# Working through a nanobody interface with an HPt domain

The target is an HPt domain-containing protein from a Marinilabiliales bacterium, possibly one domain of a longer chain. Its site is a largely helical surface where hydrophobic side chains lie among polar and charged ones.

Target sequence: MDRQTKIVDLTYLKSMSEGNDELIKEMIDIFKKQIPEFLTEMNSFYEQGKFESLGALAHKAKSSVYIMGMSDLAAKLKDFELLAKKGEKQETYPNYIKEFEKSCAAAIDELDQLFS

Starting nanobody: QVQLQESGGGLVQAGGSLRLSCAASGNVLGIGAGGWYRQAPGKEREFVAGIFPYATVYADSVKGRFTISRDNAKNTVYLQMNSLKPEDTAVYYCAAISVDTDRIYWGQGTQVTVSS

The two are predicted to dock like this:
């Protein structure tokens, strides 16, 4: 099934760029550079117990992955954002961060295959 | 539902500066990325600048002259336009992506006219 191999959907990127391939590639580069920064900050806020800040960061990450058409991950980041802003179910936060990292790595692999 | 309102357009002499504002109202909690576009008479709309978490992107024609920024507390995106040229004359539109409604929203536009 084609859904098993598709993690990203470039519809929003193409709309924002008006089909300009060089701009699309620049936006993809921005996404790739954001992921390590998100992960570093998520882990830092988690370790410091700054859960409201962690929730705000999850909100920003949700926006970034949504632009890439990653609807399933965006939905999980929405759940993470809401939990973290309330400080609830703190034992689940590492799993949310791990899923974010894993899904983004897979998305980057897919993007590299499309634009190599 | 999100509503976008541009302001700050007007008539300016070449070499001058203008600052455009794009204020978002309505259900703004889901807004994660924003951008500016422009359309000159008889031409297709073109991308000018975009703002994402941790990054900004500019069209080559405006790099070094225009600066995009965001005030999250006011839900407002700004475009500072310096060293304006007659070629910058256009209707400027802001756009925003809402992850909560799965839609791109457009403002109604603000006219910028640069006279020589």
């Amino acid at each position: 099934m084609d859904r098993q191999t598709k993690i990203v959907d470039l519809t929003y990127l193409k709309s924002m760029s008006e089909g300009n391939d060089e701009l699309i590639k620049e936006m993809i580069d921005i996404f790739k550079k954001q992921i390590p920064e998100f992960l570093t900050e998520m882990n830092s806020f988690y370790e410091q117990g700054k859960f409201e800040s962690l929730g705000a960061l999850a909100h920003k990450a949700k926006s970034s992955v949504y632009i890439m058409g990653m609807s399933d991950l965006a939905a999980k980041l929405k759940d993470f954002e809401l939990l973290a802003k309330k400080g609830e179910k703190q034992e689940t936060y590492p799993n949310y961060i791990k899923e974010f990292e894993k899904s983004c790595a897979a998305a980057i692999d897919e993007l590299d295959q499309l634009f190599s | 539902q999100v509503q976008l309102q541009e302001s700050g357009g007007g008539l300016v002499q070449a070499g001058g500066s203008l600052r455009l504002s794009c204020a978002a109202s309505g259900n703004v909690l889901g807004i994660g990325a924003g951008g500016w576009y422009r359309q000159a008479p008889g031409k297709e709309r073109e991308f000018v600048a975009g703002i994402f978490p941790y990054a900004t992107v500019y069209a080559d024609s405006v790099k070094g002259r225009f600066t995009i920024s965001r005030d999250n507390a006011k839900n407002t995106v700004y475009l500072q336009m310096n060293s304006l040229k007659p070629e910058d004359t256009a209707v400027y539109y802001c756009a925003a992506i809402s992850v909560d409604t799965d839609r791109i929203y457009w403002g109604q536009g603000t006219q910028v006219t640069v006279s020589s």

Every structure and binding outcome here is a computational prediction, not a measurement. Numbering is sequential along each chain rather than by an antibody scheme. Changes are always in the binder, and the residues they contact belong to the target. Each mutant is built on the baseline, the best design so far, and compared with it.

## CDR1 and CDR2 against the helices

Problem. Binder A33 rests on target I67, and binder V57 on E26 and I30. Classify the predicted effect of A33F with V57Y on affinity: enhancing, neutral or detrimental?

Solution. Detrimental, so the baseline stands. The mutant cannot be placed reliably on the target. One or both rings may be too bulky, but there are no trustworthy contacts to check.

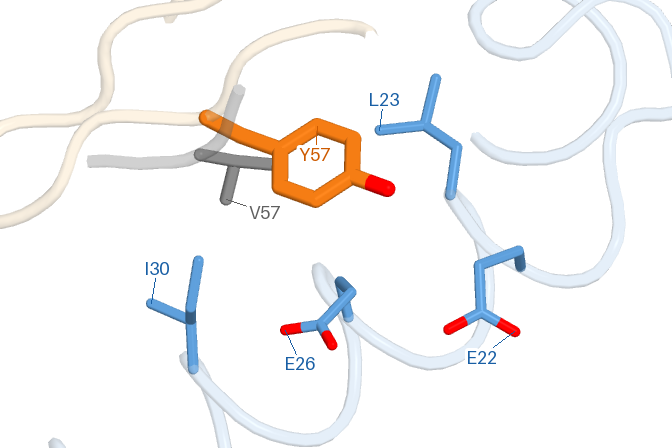
V57Y near target E22, L23, E26 and I30, with the old side chain gray, the new one orange and target residues blue. The close-ups each come from a single predicted structure, whose polar contacts are dashed; a bond that most other predictions lack is treated as absent in the text.

Problem. Binder G32 grazes target S63, and the backbone of binder P53 hydrogen-bonds to Q34. Explain whether G32A with P53V gains or loses predicted affinity.

Solution. It gains, and both changes are carried forward. A32 settles against S63 and I67, while V53 trades the Q34 bond for packing against S63 and S64. Small nonpolar groups probably fill spare room here.

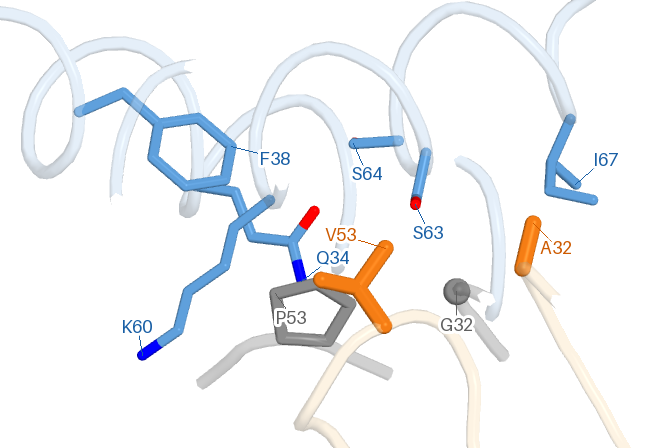
P53V and G32A near target Q34, S63, S64 and I67.

Problem. Binder A32 meets target S63 and I67, while binder F52 meets L13, I30 and I67. Evaluate A32N with F52A: is the predicted binder better, worse or equivalent?

Solution. Worse, and neither is kept. N32 hydrogen-bonds to S63 but leaves I67, A52 only brushes I30 and Q34, and the binder shifts. The added bond probably cannot repay the lost hydrophobic packing.

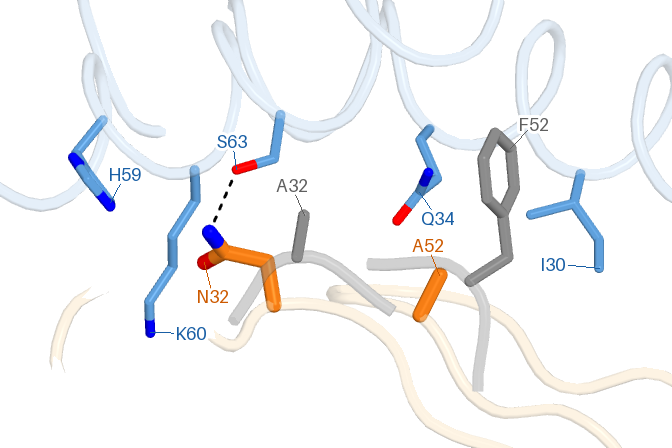
F52A and A32N near target I30, Q34 and S63, with the old binder laid onto the new pose.

## CDR3 and the neighboring loops

Problem. Binder L29 skims target H59, and binder I97 lies against Y12, M16 and I67. Are L29Y and I97F together predicted to be enhancing, neutral or detrimental?

Solution. Enhancing, and both enter the baseline. Y29 rests on H59 and hydrogen-bonds to H59, E81 and K85. F97 keeps the isoleucine's partners and adds Y66. Either the polar network or the broader packing could supply the gain.

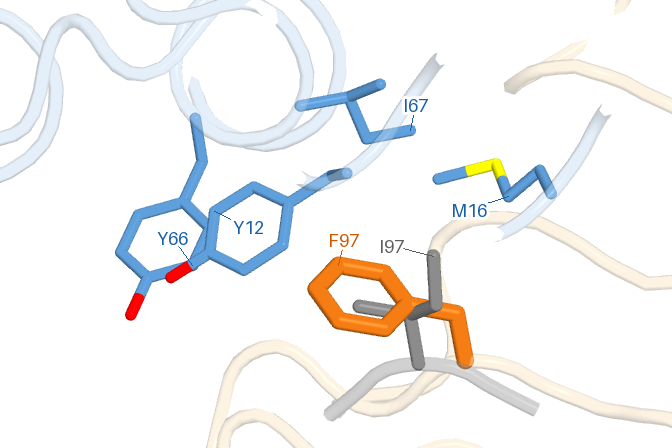
I97F among target Y12, M16, Y66 and I67.

Problem. Binder D102 hydrogen-bonds to target Y12 and Y66, while binder I104 just reaches S15. Does D102V with I104R gain or lose predicted affinity?

Solution. It loses, leaving the baseline unchanged. R104 forms a salt bridge with E18 and a hydrogen bond to the S15 backbone. However, V102 only leans on Y12, and binder F47 loses its backbone bond to E18. The lost bonds may outweigh the new ones.

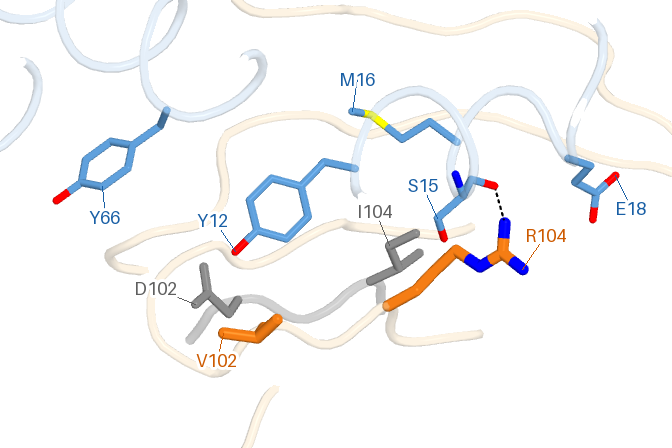
D102V and I104R near target Y12, S15, E18 and Y66.

Problem. Binder Y29 bonds to target H59, E81 and K85, and binder V57 touches E26. Evaluate Y29V with V57F: a better, worse or equivalent predicted binder?

Solution. Worse, so both are dropped. F57 spreads across L23, E26, M27 and I30, but V29 makes no lasting contact. Losing the tyrosine's network is a likely cost, though the ring at 57 may also be unwelcome.

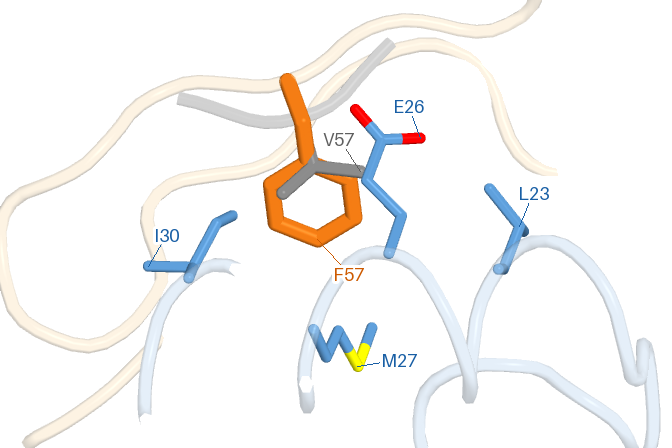
V57F beside target L23, E26, M27 and I30.

Problem. In this baseline, binder F52 has only light contact with target L13, M27 and Q34. Classify the predicted effect of F52H alone.

Solution. Strongly detrimental, and F52 stays. H52 lies against I67, while binder A33 and F97 both lose M16. A polar ring probably suits these hydrophobic surroundings poorly and disturbs nearby packing.

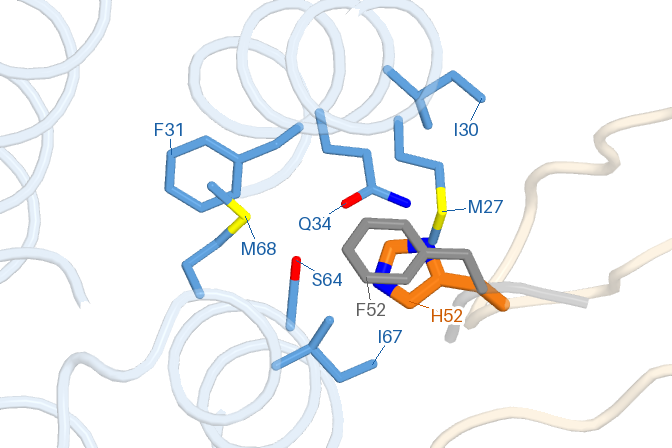
F52H near target M27, I30, Q34 and I67.

Problem. Binder Y58 brushes target L23 and E26, and binder F97 covers Y12, M16, Y66 and I67. Explain whether Y58Q with F97V gains or loses predicted affinity.

Solution. It loses and is set aside. Q58 finds no regular partner, and V97 retains only M16 and I67. Valine seems too short to reach the target's tyrosines, although its effect is not isolated.

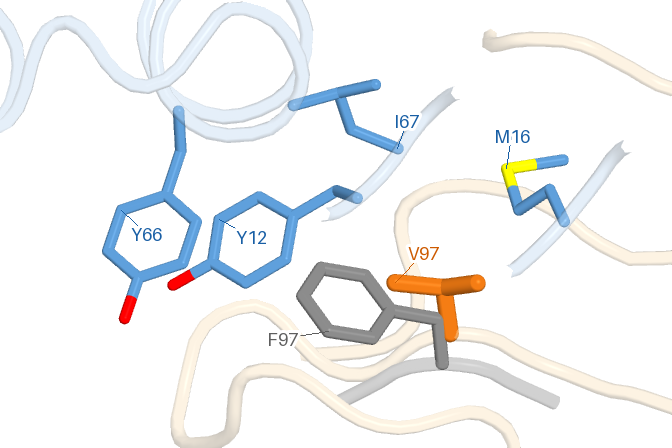
F97V among target Y12, M16, Y66 and I67.

## Around target H59 and Y66

Problem. Binder G30 has no consistent contact, and binder V99 rests on target Y66. Do G30D and V99T make a better, worse or equivalent predicted binder?

Solution. Better, and both are retained. T99 keeps the packing and adds a backbone hydrogen bond to Y66, while D30 lightly approaches H59 and K62. Threonine offers valine's shape with more polarity, and aspartate may complement the nearby lysine.

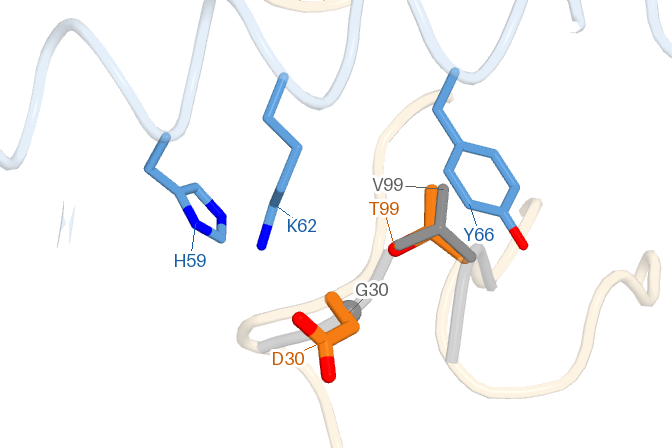
V99T and G30D near target H59, K62 and Y66.

Problem. Binder D30 grazes target H59 and K62. Binder F52 now lies against M16 and M27, with a backbone bond to Q34. Classify the predicted effect of D30S with F52M.

Solution. Detrimental, so the baseline holds. S30 falls out of contact. M52 touches M16, M27 and I30, but binder V53 loses S63 and S64. A flexible chain may support the loop less well than a ring, and the missing charge could also matter.

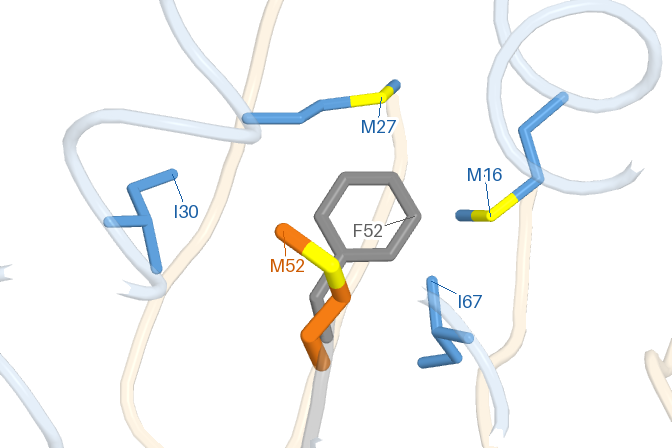
F52M near target M16, M27, I30 and I67.

Problem. Binder Y29 links target H59, E81 and K85, while binder T99 holds Y66. Does Y29H with T99Y gain or lose predicted affinity?

Solution. It loses heavily and is discarded. Y99 keeps the Y66 contacts and adds a hydrogen bond to S63, but H29 only skims H59. Histidine is probably too short to reproduce the tyrosine's bonds.

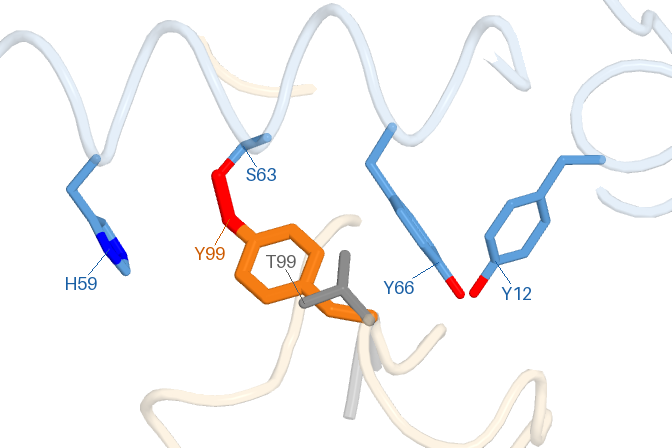
T99Y near target Y12, H59, S63 and Y66.

Problem. Binder D102 sits against target Y12 and Y66 and hydrogen-bonds to both. Evaluate D102S alone: a better, worse or equivalent predicted binder?

Solution. Better, and S102 joins the baseline. Serine keeps the same bonds and packing, so the contacts do not explain the gain. Perhaps a neutral hydroxyl is easier to shield from water than a carboxylate.

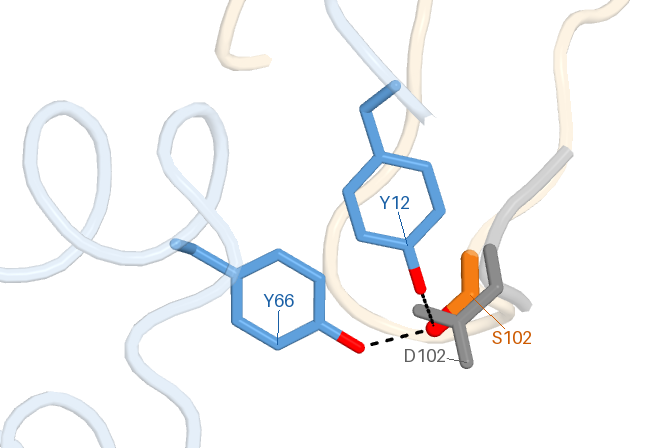
D102S beside target Y12 and Y66.

Problem. Binder Y29 again engages target H59, E81 and K85, and binder T99 engages Y66. Classify the predicted effect of Y29R with T99G.

Solution. Strongly detrimental, and neither is adopted. Despite its length and charge, R29 forms no stable contact, even with E81. G99 hardly meets Y66, and binder F97 loses that residue too. Weakening both regions together may explain the large drop.

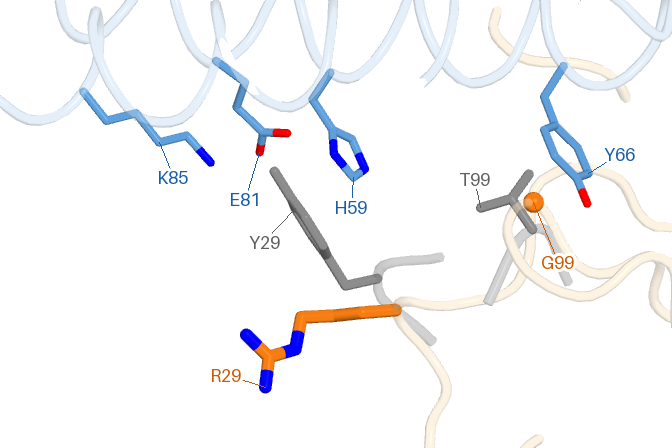
Y29R and T99G near target H59, Y66, E81 and K85.

Problem. Binder D30 lies loosely by target H59 and K62, and binder T99 bonds to Y66. Explain whether D30Y with T99M gains or loses predicted affinity.

Solution. It loses, so D30 and T99 remain. M99 keeps Y66 and reaches K62 and S63, but Y30 finds no firm partner, and binder Y29 loses its backbone bond to H59. The extra bulk may unsettle CDR1.

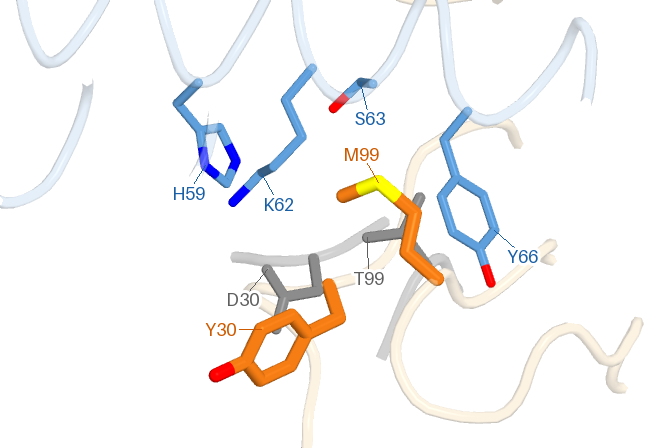
T99M and D30Y near target H59, K62, S63 and Y66.

Problem. Binder Y29 bonds to target H59, E81 and K85, and binder F52 contacts M16, M27 and Q34. Is Y29D with F52I a better, worse or equivalent predicted binder?

Solution. Worse, and the baseline is unchanged. I52 preserves those contacts, but D29 only grazes H59, and binder F97 loses Y66 and I67. Aspartate probably lacks the reach needed at 29.

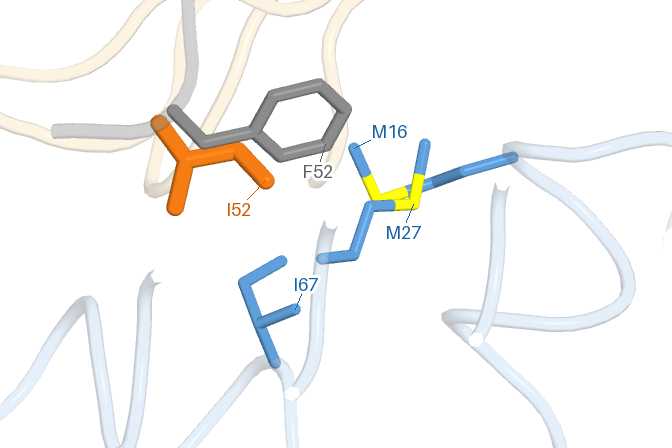
F52I near target M16, M27 and I67.

Problem. Binder Y29 has the same polar partners, and binder F97 spans target Y12, M16, Y66 and I67. Classify the predicted effect of Y29Q with F97I.

Solution. Strongly detrimental, so both are rejected. I97 touches everything the phenylalanine does, whereas Q29 keeps only faint contact with H59, and binder V53 leaves S63 and S64. This points toward position 29 without clearing the isoleucine.

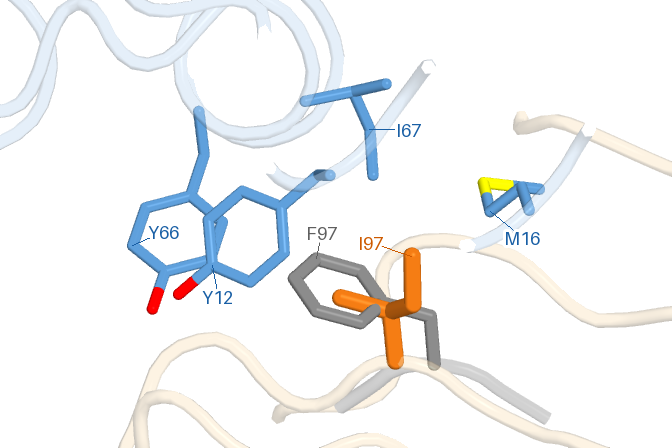
F97I among target Y12, M16, Y66 and I67.

## CDR2 and the interface edges

Problem. Binder Y54 rests on target K60 and hydrogen-bonds to it, while binder I104 rests on S15. Does Y54D with I104M gain or lose predicted affinity?

Solution. It gains, and both are carried forward. D54 forms a salt bridge with K60, which binder V53 now touches too. M104 only brushes S15 and M16, so charge pairing is the likelier explanation, though neither change is tested alone.

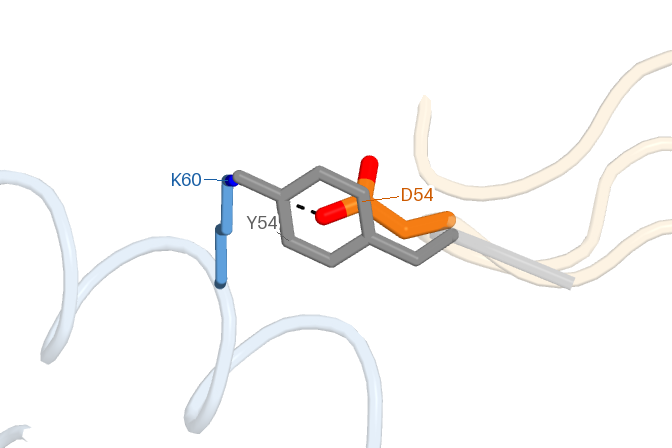
Y54D beside target K60.

Problem. Binder Y29 bonds to target H59, E81 and K85, and binder F52 lies against M16 and M27. Evaluate Y29F with F52Y: a better, worse or equivalent predicted binder?

Solution. Far worse, and neither is kept. Y52 retains M16 and M27, but F29 loses all dependable contact. The hydroxyl appears essential at 29, and adding one at 52 may carry its own cost.

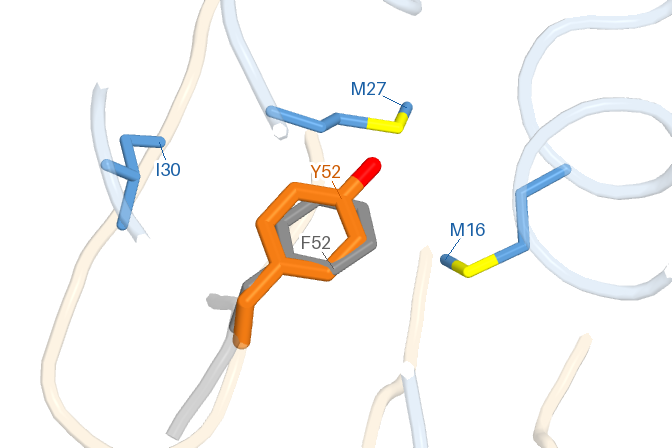
F52Y near target M16, M27 and I30.

## What the target wants

The best design carries L29Y, G30D, G32A, P53V, Y54D, I97F, V99T, D102S and I104M. It is predicted to bind far better than the start, with a confidently modelled interface.

Final nanobody: QVQLQESGGGLVQAGGSLRLSCAASGNVYDIAAGGWYRQAPGKEREFVAGIFVDATVYADSVKGRFTISRDNAKNTVYLQMNSLKPEDTAVYYCAAFSTDTSRMYWGQGTQVTVSS

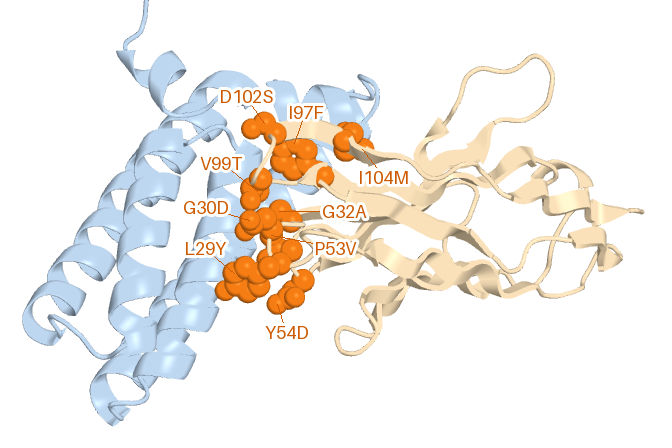
The final complex, with the target pale blue, the binder pale orange and side chains that differ from the start shown as orange spheres.

The predictions favor a hydrophobic center with well-matched polar edges. In the center, binder F52 covers target M16 and M27, and binder F97 covers Y12, M16, Y66 and I67. Compact nonpolar residues at binder positions 32, 33, 53 and 57 fill in around them. The unchanged framework contributes too, with binder Y37, R45 and F47 gathered around target E18.

At the edges, the predictions favor tyrosine at binder position 29 for target H59, E81 and K85, aspartate at 54 for K60, and small polar residues at 99 and 102 for Y66 and Y12. Most changes come in pairs, so individual credit is uncertain, especially for the lightly engaged binder D30 and M104.

They disfavor replacing binder Y29 or F52, shrinking F97, and putting large side chains at 57 or 99. A new contact is rarely worth having when an established one disappears with it.